# Mutating an antibody Fv against small nuclear ribonucleoprotein G

The target was probable small nuclear ribonucleoprotein G from Mesangiospermae.

Target sequence (residues named without a prefix): MSTSGQPPALKKYMDKQLQINLKANRMIVGTLRGFDQFMNLVVDNTVEVNGNEKNDIGMVVIRGNSVVTVEALEPVVNRIG

Starting Fv (heavy chain H: and light chain L:, each numbered sequentially): VH: QVQLVQSGAEVKKPGSSVKVSCKASGGTLYPSLVSWVRQAPGQGLEWMGWIIRVVSMQNYAQKFQGRVIITADESSNTAYMELNSLKSEDTAVYYCAKRDNGEEDELIIYGSYWNGIWGQGTMVTVSS VL: DIVLTQTPLSLPVSLGDQASISCRSSQSWLKGNKKHYVHWYLQKPGQSPKLLIYKTSNRASGVPDRFSGSGSGTDFTLKISRVEAEDLGVYFCSQSAGSRQLTFGAGTKLELK

Folding the sequences together gives this model.
């Protein structure tokens, strides 16, 4: 996602639970609390999922260059357009 | 190996402001969450707020909302805490703290749950 | 807000004693199967706090194995199997309230009888 030429796609995800896939085939689930234009993310109540294991890792900063995909796990409000 | 070095003790009058600095040496503050915690004489630890510089995000304890400003300067590797409208009950040692790098993760930078590295503390005395 | 209640507030010991310090959270904010975590710090006289235990039971680097942490839900414990002189000081527990705020217990002073 990019914030440079459009309303930030991440604004609609604020305070929503997200699944975030990272490089190295890693996955986390947590609540979006902040972001910047480079897709660095602040995520809270974060769980890293490793196969059958779920590790609570708290509030974390995800480097923007580590993010592969971001998916909402709850409804988000889309703006007109 | 990272050390947090804080500015020196200060004596202030009620109603004035203080700005305490916290410089990292032997490593970087960025991108860590930096917390500020104070301790009045003979008392326990009181969290004041934190800053996450990489996303320009701060959060303050309710007690200090409106009086505290926490900032960071990436170029000088320094965090700052400014407390305005000082009162005698603000007399305390002020600490900066951050998560230690020993559990650094290449893709997930840090958690906000604990502070492995503490500055030496800055005594601020507010007296009339 | 989370309130962490430490007991006792003062713990007089002899060297070599076992010591046990309790930290109780005023509320559980577990969602689903996730665990709460408590962290423990020691502040020796005239020094900054130092991390002893993180995530309830993990010893920080350089912390002797006579220190152990345990607990779940709202009840957490720090144990010292054999108190040494270097262990004297004030112990604080802490917990993050939904990871947005930190809370500290009032402290437990471990001191010689």

All structures and binding outcomes here come from computed predictions, not from measurements.

## Variant 1: H:G111L

H:Gly111, in CDR-H3, only grazed the target's Ile57, Met59 and Val60. With leucine there, predicted binding was greatly improved, and this variant became the reference.

H:Leu111 formed a backbone hydrogen bond with Met59 and packed against Met59, Val60 and Val61. It probably both covered this hydrophobic strand and steadied a loop that glycine had left flexible.

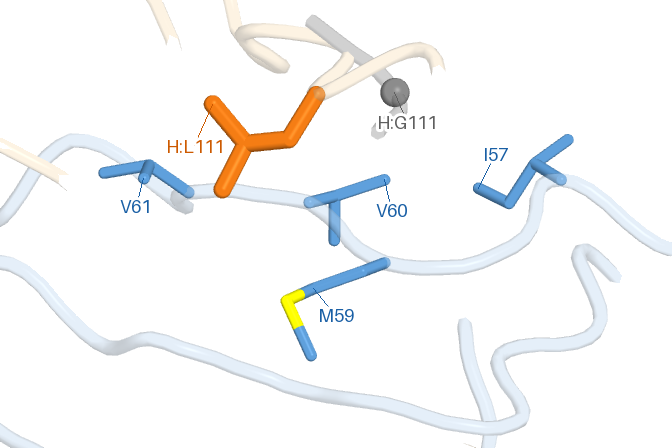
H:G111L beside Ile57, Met59, Val60 and Val61, with the old residue gray, the new one orange and the target blue. Dashes in these pictures mark polar contacts in a single prediction; the discussion ignores those that don't recur across predictions.

## Variant 2: H:M57L, H:I109T, L:Y37A

H:Met57 in CDR-H2 lay against Arg33, and L:Tyr37 in CDR-L1 brushed Asp56. H:Ile109 in CDR-H3 paired its backbone with Val61 and packed on Val61 and Arg63. Predicted binding was essentially unchanged, so the reference stayed.

H:Leu57 still met Arg33, while L:Ala37 made no steady contact. H:Thr109 lost the packing but kept the hydrogen bond, suggesting that the backbone mattered more there.

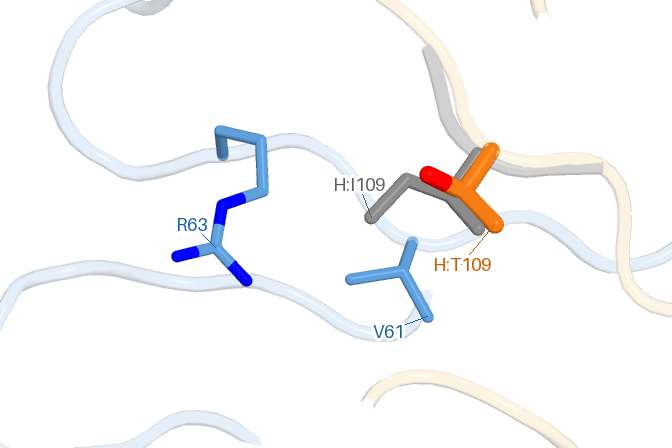
H:I109T with the target's Val61 and Arg63.

## Variant 3: H:L111A, H:Y113F, L:S99D

H:Leu111 covered Met59 through Val61, H:Tyr113 lightly touched Asp44 and Met59, and L:Ser99 in CDR-L3 hydrogen-bonded to Asp44. The combination scored below the reference.

H:Ala111 kept its backbone bond but packed only on Met59, and neither H:Phe113 nor L:Asp99 held a steady contact. Lost hydrophobic cover or an acid placed near Asp44 could each have contributed.

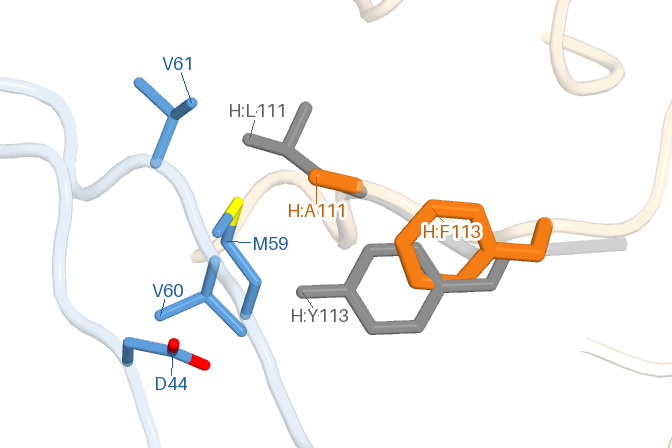
H:L111A and H:Y113F with Asp44, Met59, Val60 and Val61.

## Variant 4: H:V55S

H:Val55 in CDR-H2 rested on Phe35 and Val42. Serine was predicted to be harmless, and the reference was kept.

H:Ser55 only skimmed Arg33, Gly34 and Val42, but neighboring H:Val54 picked up packing on Val42, which may have compensated.

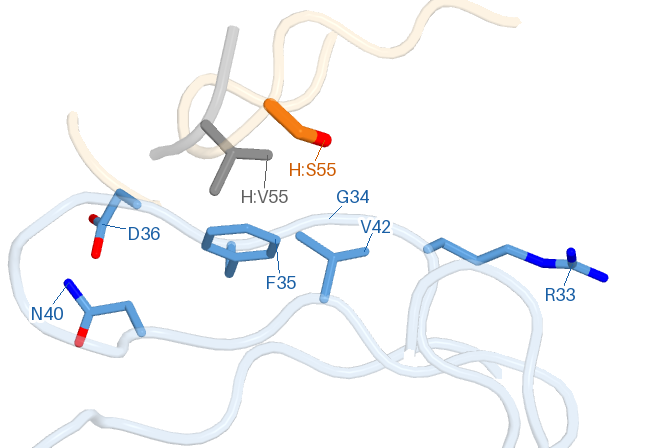
H:V55S near Arg33, Gly34, Phe35 and Val42.

## Variant 5: H:L107Q

H:Leu107 in CDR-H3 packed against Lys23, Arg26 and Ser66, with a backbone hydrogen bond to Ser66. The glutamine variant scored about level with the reference.

H:Gln107 packed on Leu22, Lys23 and Ser66, and hydrogen-bonded to Ser66 and the backbones of Lys23 and Arg63. This fairly polar site seemed to accept hydrogen bonds in place of a hydrophobic side chain.

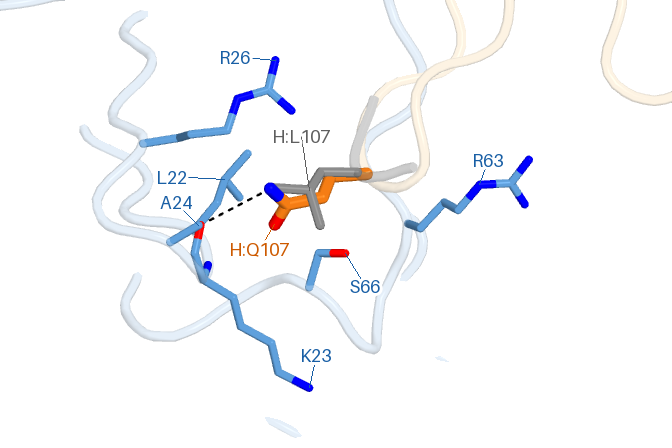
H:L107Q among Leu22, Lys23, Arg26, Arg63 and Ser66.

## Variant 6: H:W50F, H:M57E, H:L107Y

In CDR-H2, H:Trp50 touched Met59 and H:Met57 touched Arg33, while H:Leu107 sat against Lys23, Arg26 and Ser66. The calculation disfavored this set.

H:Phe50 still reached Met59, but H:Glu57 hardly met Arg33 despite their opposite charges. H:Tyr107 kept the leucine's packing partners, added Ala24 and moved its backbone bond from Ser66 to Arg63. These contacts did not single out a cause.

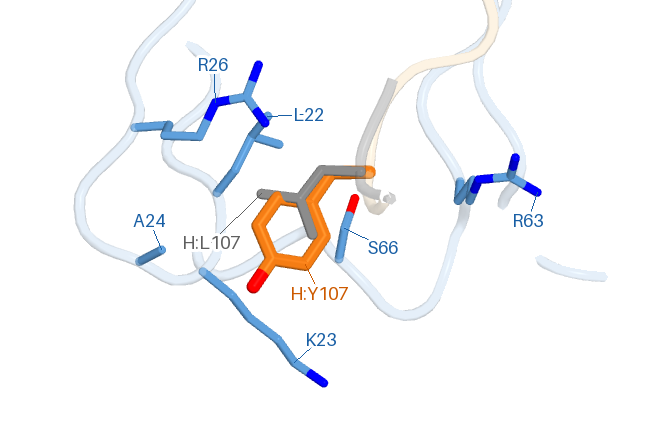
H:L107Y with Lys23, Ala24, Arg26, Arg63 and Ser66.

## Variant 7: H:I108P

H:Ile108 in CDR-H3 nestled against the hydrophobic Leu22, Val60 and Ile62. Proline reduced predicted binding.

The pose shifted, H:Pro108 packed on Ser66 instead, and H:Leu111 lost its backbone bond to Met59. Proline probably could neither fill the patch nor preserve the loop's shape.

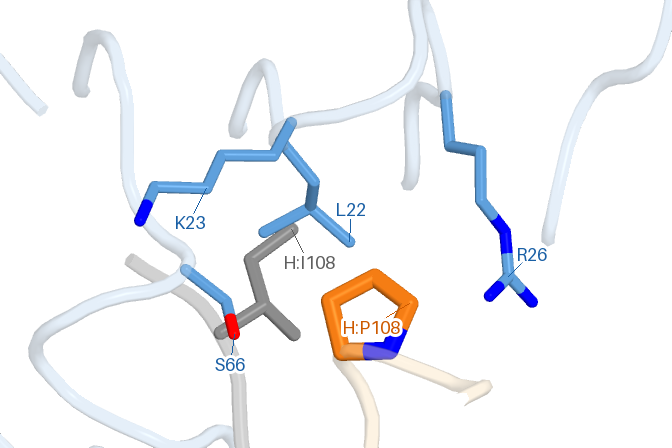
H:I108P near Leu22, Lys23, Arg26 and Ser66, with the old binder laid onto the new pose.

## Variant 8: H:V55R, H:L107Y, H:I109L

H:Val55 had contacted Phe35 and Val42; H:Leu107, Lys23, Arg26 and Ser66; and H:Ile109, Val61 and Arg63. Together the mutations were predicted to be harmful.

H:Arg55 packed only on Gly34, H:Tyr107 behaved as before, and H:Leu109 kept Val61 but lost Arg63. Tyrosine at H:107 had now appeared twice in disfavored sets, though never alone, so its role remained uncertain.

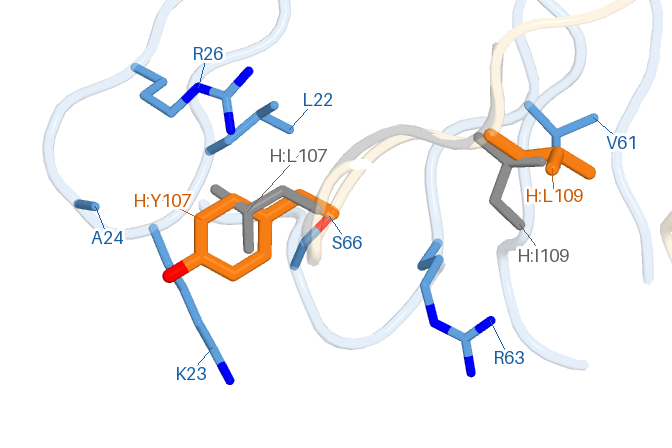
H:L107Y and H:I109L with Lys23, Ala24, Arg26, Val61, Arg63 and Ser66.

## Variant 9: H:Y110N

H:Tyr110 in CDR-H3 lay over Ile57 and Val60. Asparagine left predicted binding about the same.

H:Asn110 traded that packing for a hydrogen bond to the backbone of Ile57, so the aromatic ring appeared dispensable.

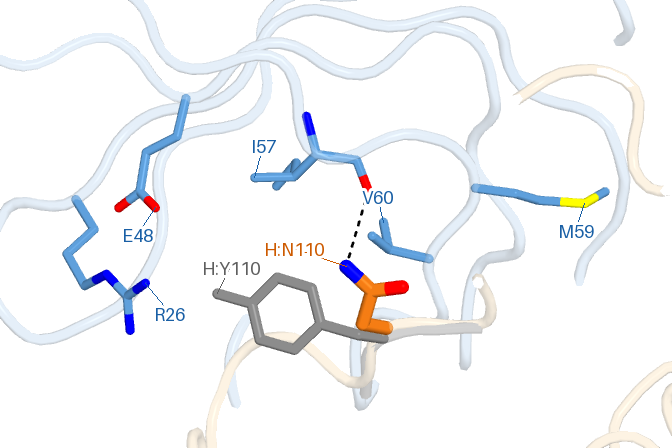
H:Y110N beside Ile57, Met59 and Val60.

## Variant 10: H:I109P

H:Ile109 joined its backbone to Val61 and leaned on Val61 and Arg63. With proline, the design scored far below the reference.

A backbone bond to Val61 survived in the model, but the packing did not. Threonine had shed that packing too, so a likelier cause was proline's rigid ring and missing amide hydrogen, both ill suited to strand pairing.

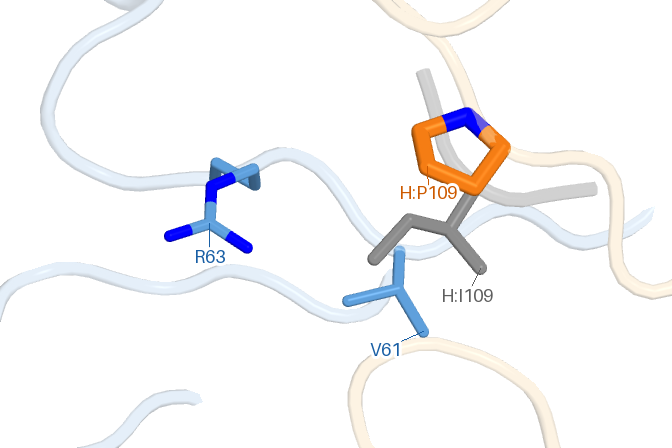
H:I109P with Val61 and Arg63.

## Variant 11: H:I108Y

H:Ile108 occupied the patch formed by Leu22, Val60 and Ile62. The calculation was roughly indifferent to tyrosine, and the reference stood.

H:Tyr108 packed on Ile57, Val60 and Ile62 and hydrogen-bonded to Glu48, while H:Ile109 and H:Tyr110 each lost some packing. The ring apparently maintained hydrophobic cover, with gains and losses balancing.

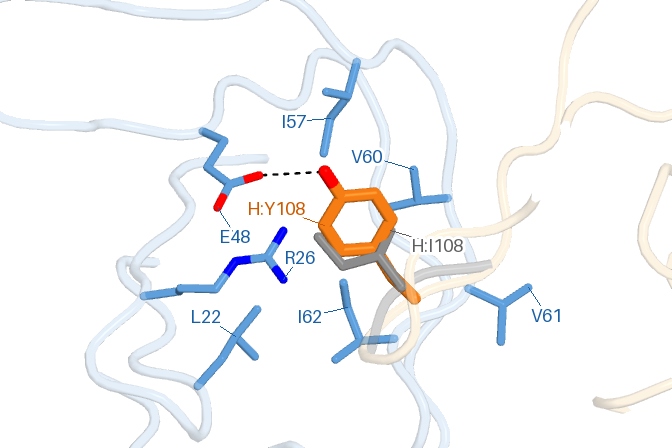
H:I108Y among Leu22, Glu48, Ile57, Val60 and Ile62.

## Variant 12: H:I108Q

The same isoleucine, with its contacts to Leu22, Val60 and Ile62, was changed to glutamine. Predicted binding was sharply reduced.

H:Gln108 left the patch to hydrogen-bond with Arg63, and H:Ile109 lost its packing and its backbone bond to Val61. Together with proline and tyrosine, this suggested that H:108 anchored the loop through a sizeable, largely nonpolar side chain.

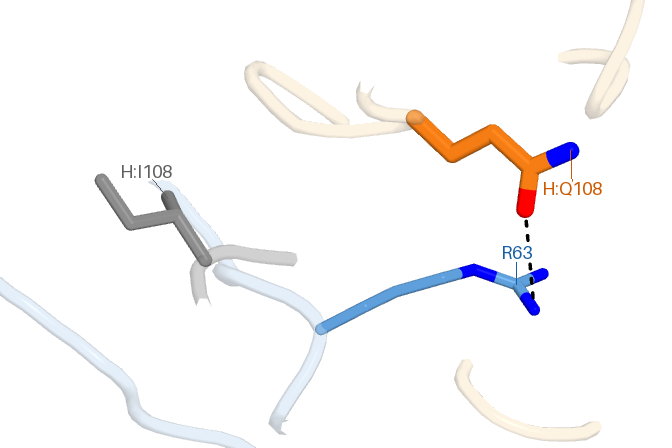
H:I108Q with Arg63, the old binder laid onto the new pose.

## Variant 13: H:I109R

The side chain of H:Ile109 rested on Val61 and Arg63. Arginine in its place was disfavored by the calculation.

H:Arg109 kept the backbone bond to Val61 but lost the packing and brought a positive charge close to Arg63. Repulsion plausibly explained why it fared worse than the threonine-containing variant.

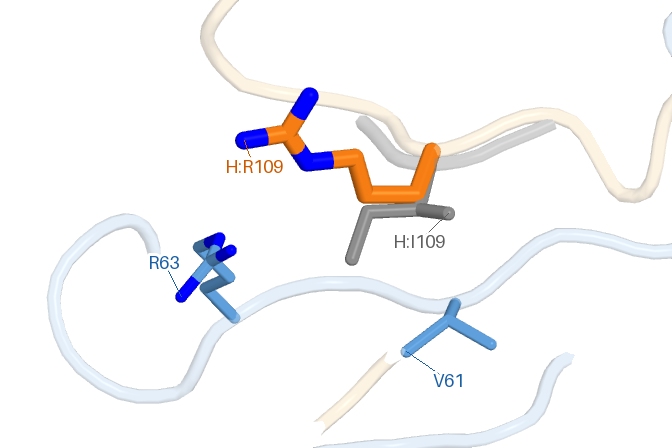
H:I109R next to Val61 and Arg63.

## Variant 14: H:V54Y, H:I109L, H:Y110M

H:Val54 in CDR-H2 touched Asn40 and Val61, H:Ile109 touched Val61 and Arg63, and H:Tyr110 touched Ile57 and Val60. This variant scored below the reference.

Each replacement packed less widely: H:Tyr54 on Asn40, H:Leu109 on Val61 and H:Met110 on Ile57. Small losses may have added up, but none could be blamed individually.

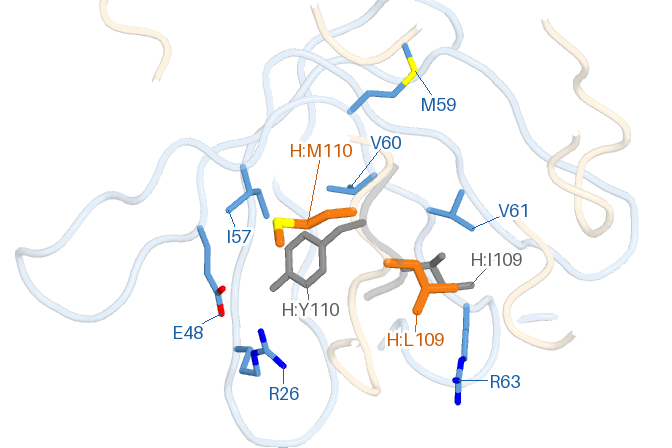
H:I109L and H:Y110M with Ile57, Val60, Val61 and Arg63.

## Variant 15: H:V54Y

Here only H:Val54, which contacted Asn40 and Val61, was replaced. On its own the mutation was predicted to be harmless, and the reference was retained.

H:Tyr54 kept both partners, so the site evidently had room for a ring. The previous drop therefore probably involved H:I109L, H:Y110M or the combination.

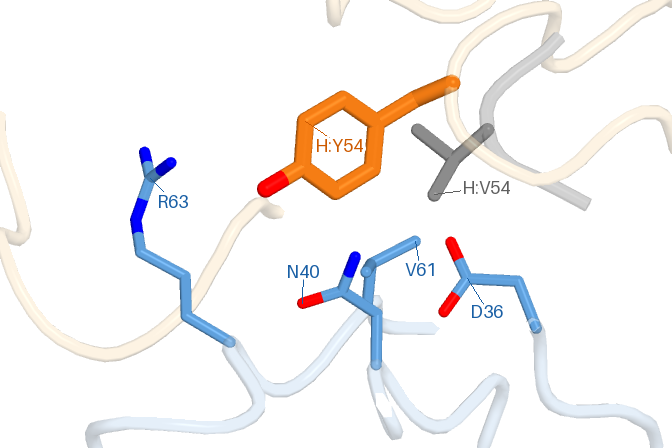
H:V54Y near Asp36, Asn40, Val61 and Arg63.

## Variant 16: H:D105W

H:Asp105 in CDR-H3 formed a salt bridge with Arg26. Tryptophan was predicted to be very harmful.

H:Trp105 found no steady contact with the target. Losing the charge pair was the simplest explanation, although the bulky ring may also have disturbed the loop.

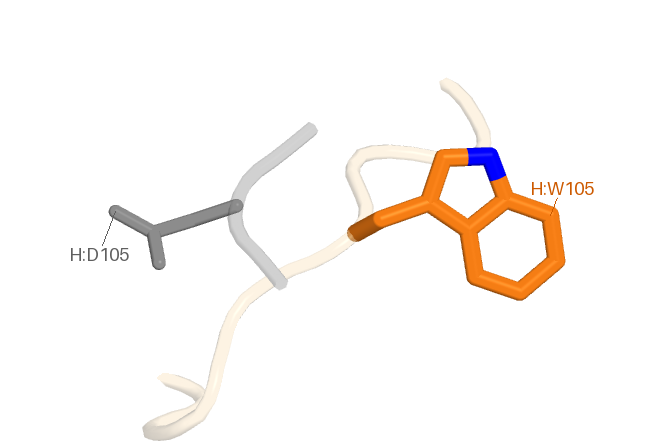
H:D105W with the old binder laid onto the new pose and no target residue close enough to draw.

## Variant 17: H:I109T, L:G32K, L:S99F

H:Ile109 contacted Val61 and Arg63, L:Gly32 in CDR-L1 had no steady partner, and L:Ser99 hydrogen-bonded to Asp44. This variant scored above the reference and replaced it, carrying all three mutations forward.

H:Thr109 kept the backbone bond, and L:Lys32 made no steady contact. L:Phe99 spread across Arg33, Asp44 and Met59, while H:Tyr113 gained a hydrogen bond to Asp44 and packing on Met59. Tighter cover of this area was a plausible source of the gain, but no variant isolated L:S99F.

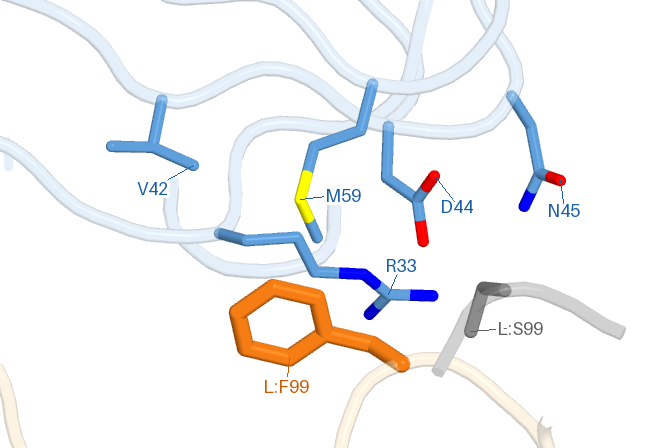
L:S99F with Arg33, Val42, Asp44 and Met59.

## Variant 18: H:V55T, H:M57A, H:E104D

In the new reference, H:Val55 packed on Phe35, Asp36, Asn40 and Val42, and H:Met57 on Arg33 and Gly34. H:Glu104 in CDR-H3 had no steady contact. Predicted binding was reduced, so the reference was kept.

H:Thr55 lost Asp36, H:Ala57 only grazed the surface, and H:Asp104 remained unengaged. Since serine had been tolerated at H:55 in the earlier background, shortening H:57 was a reasonable but unproven suspect.

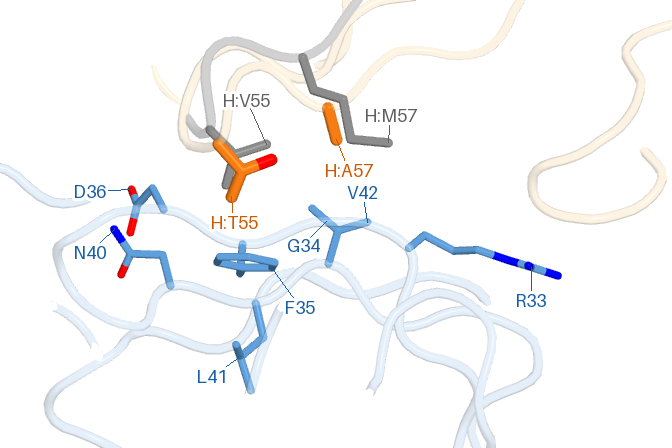
H:V55T and H:M57A with Arg33, Gly34, Phe35, Asp36, Asn40 and Val42.

## The final design

Variant 17 was the best overall, combining H:G111L, H:I109T, L:G32K and L:S99F. It scored far above the starting Fv, and its interface was predicted with confidence.

Final Fv sequence: VH: QVQLVQSGAEVKKPGSSVKVSCKASGGTLYPSLVSWVRQAPGQGLEWMGWIIRVVSMQNYAQKFQGRVIITADESSNTAYMELNSLKSEDTAVYYCAKRDNGEEDELITYLSYWNGIWGQGTMVTVSS VL: DIVLTQTPLSLPVSLGDQASISCRSSQSWLKKNKKHYVHWYLQKPGQSPKLLIYKTSNRASGVPDRFSGSGSGTDFTLKISRVEAEDLGVYFCSQSAGFRQLTFGAGTKLELK

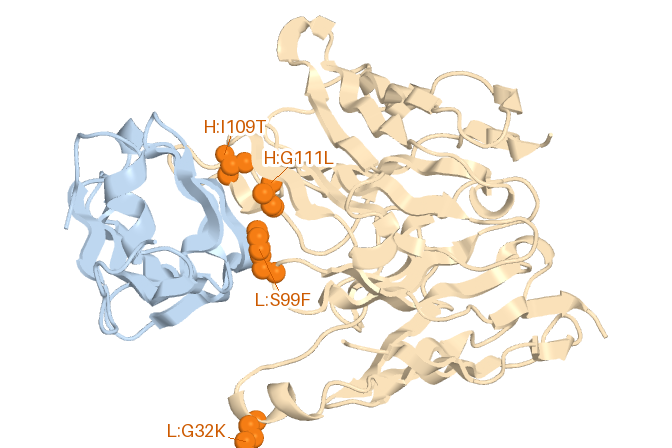
The final complex, with the target pale blue, the binder pale orange and side chains that differ from the start as orange spheres.

## What the predictions favor

The predictions favored a CDR-H3 that paired with the target's Met59–Ile62 strand through the backbones of H:109 and H:111. Around that pairing, they favored leucine at H:111 over Met59 and Val61, isoleucine or tyrosine at H:108 over Val60 and Ile62, and aspartate at H:105 facing Arg26. Threonine or isoleucine served at H:109. The best design also placed aromatic rings near Asp44 and Met59, at L:99 and H:113, and kept H:Met57 against Arg33, though these were tested only in combinations.

Positions H:54, H:55, H:107 and H:110 each tolerated a quite different side chain without a predicted gain. The clearest things to avoid were proline at H:108 or H:109, glutamine in the hydrophobic patch at H:108, a positive charge at H:109 beside Arg63, and trading the H:105 salt bridge for a bulky neutral ring.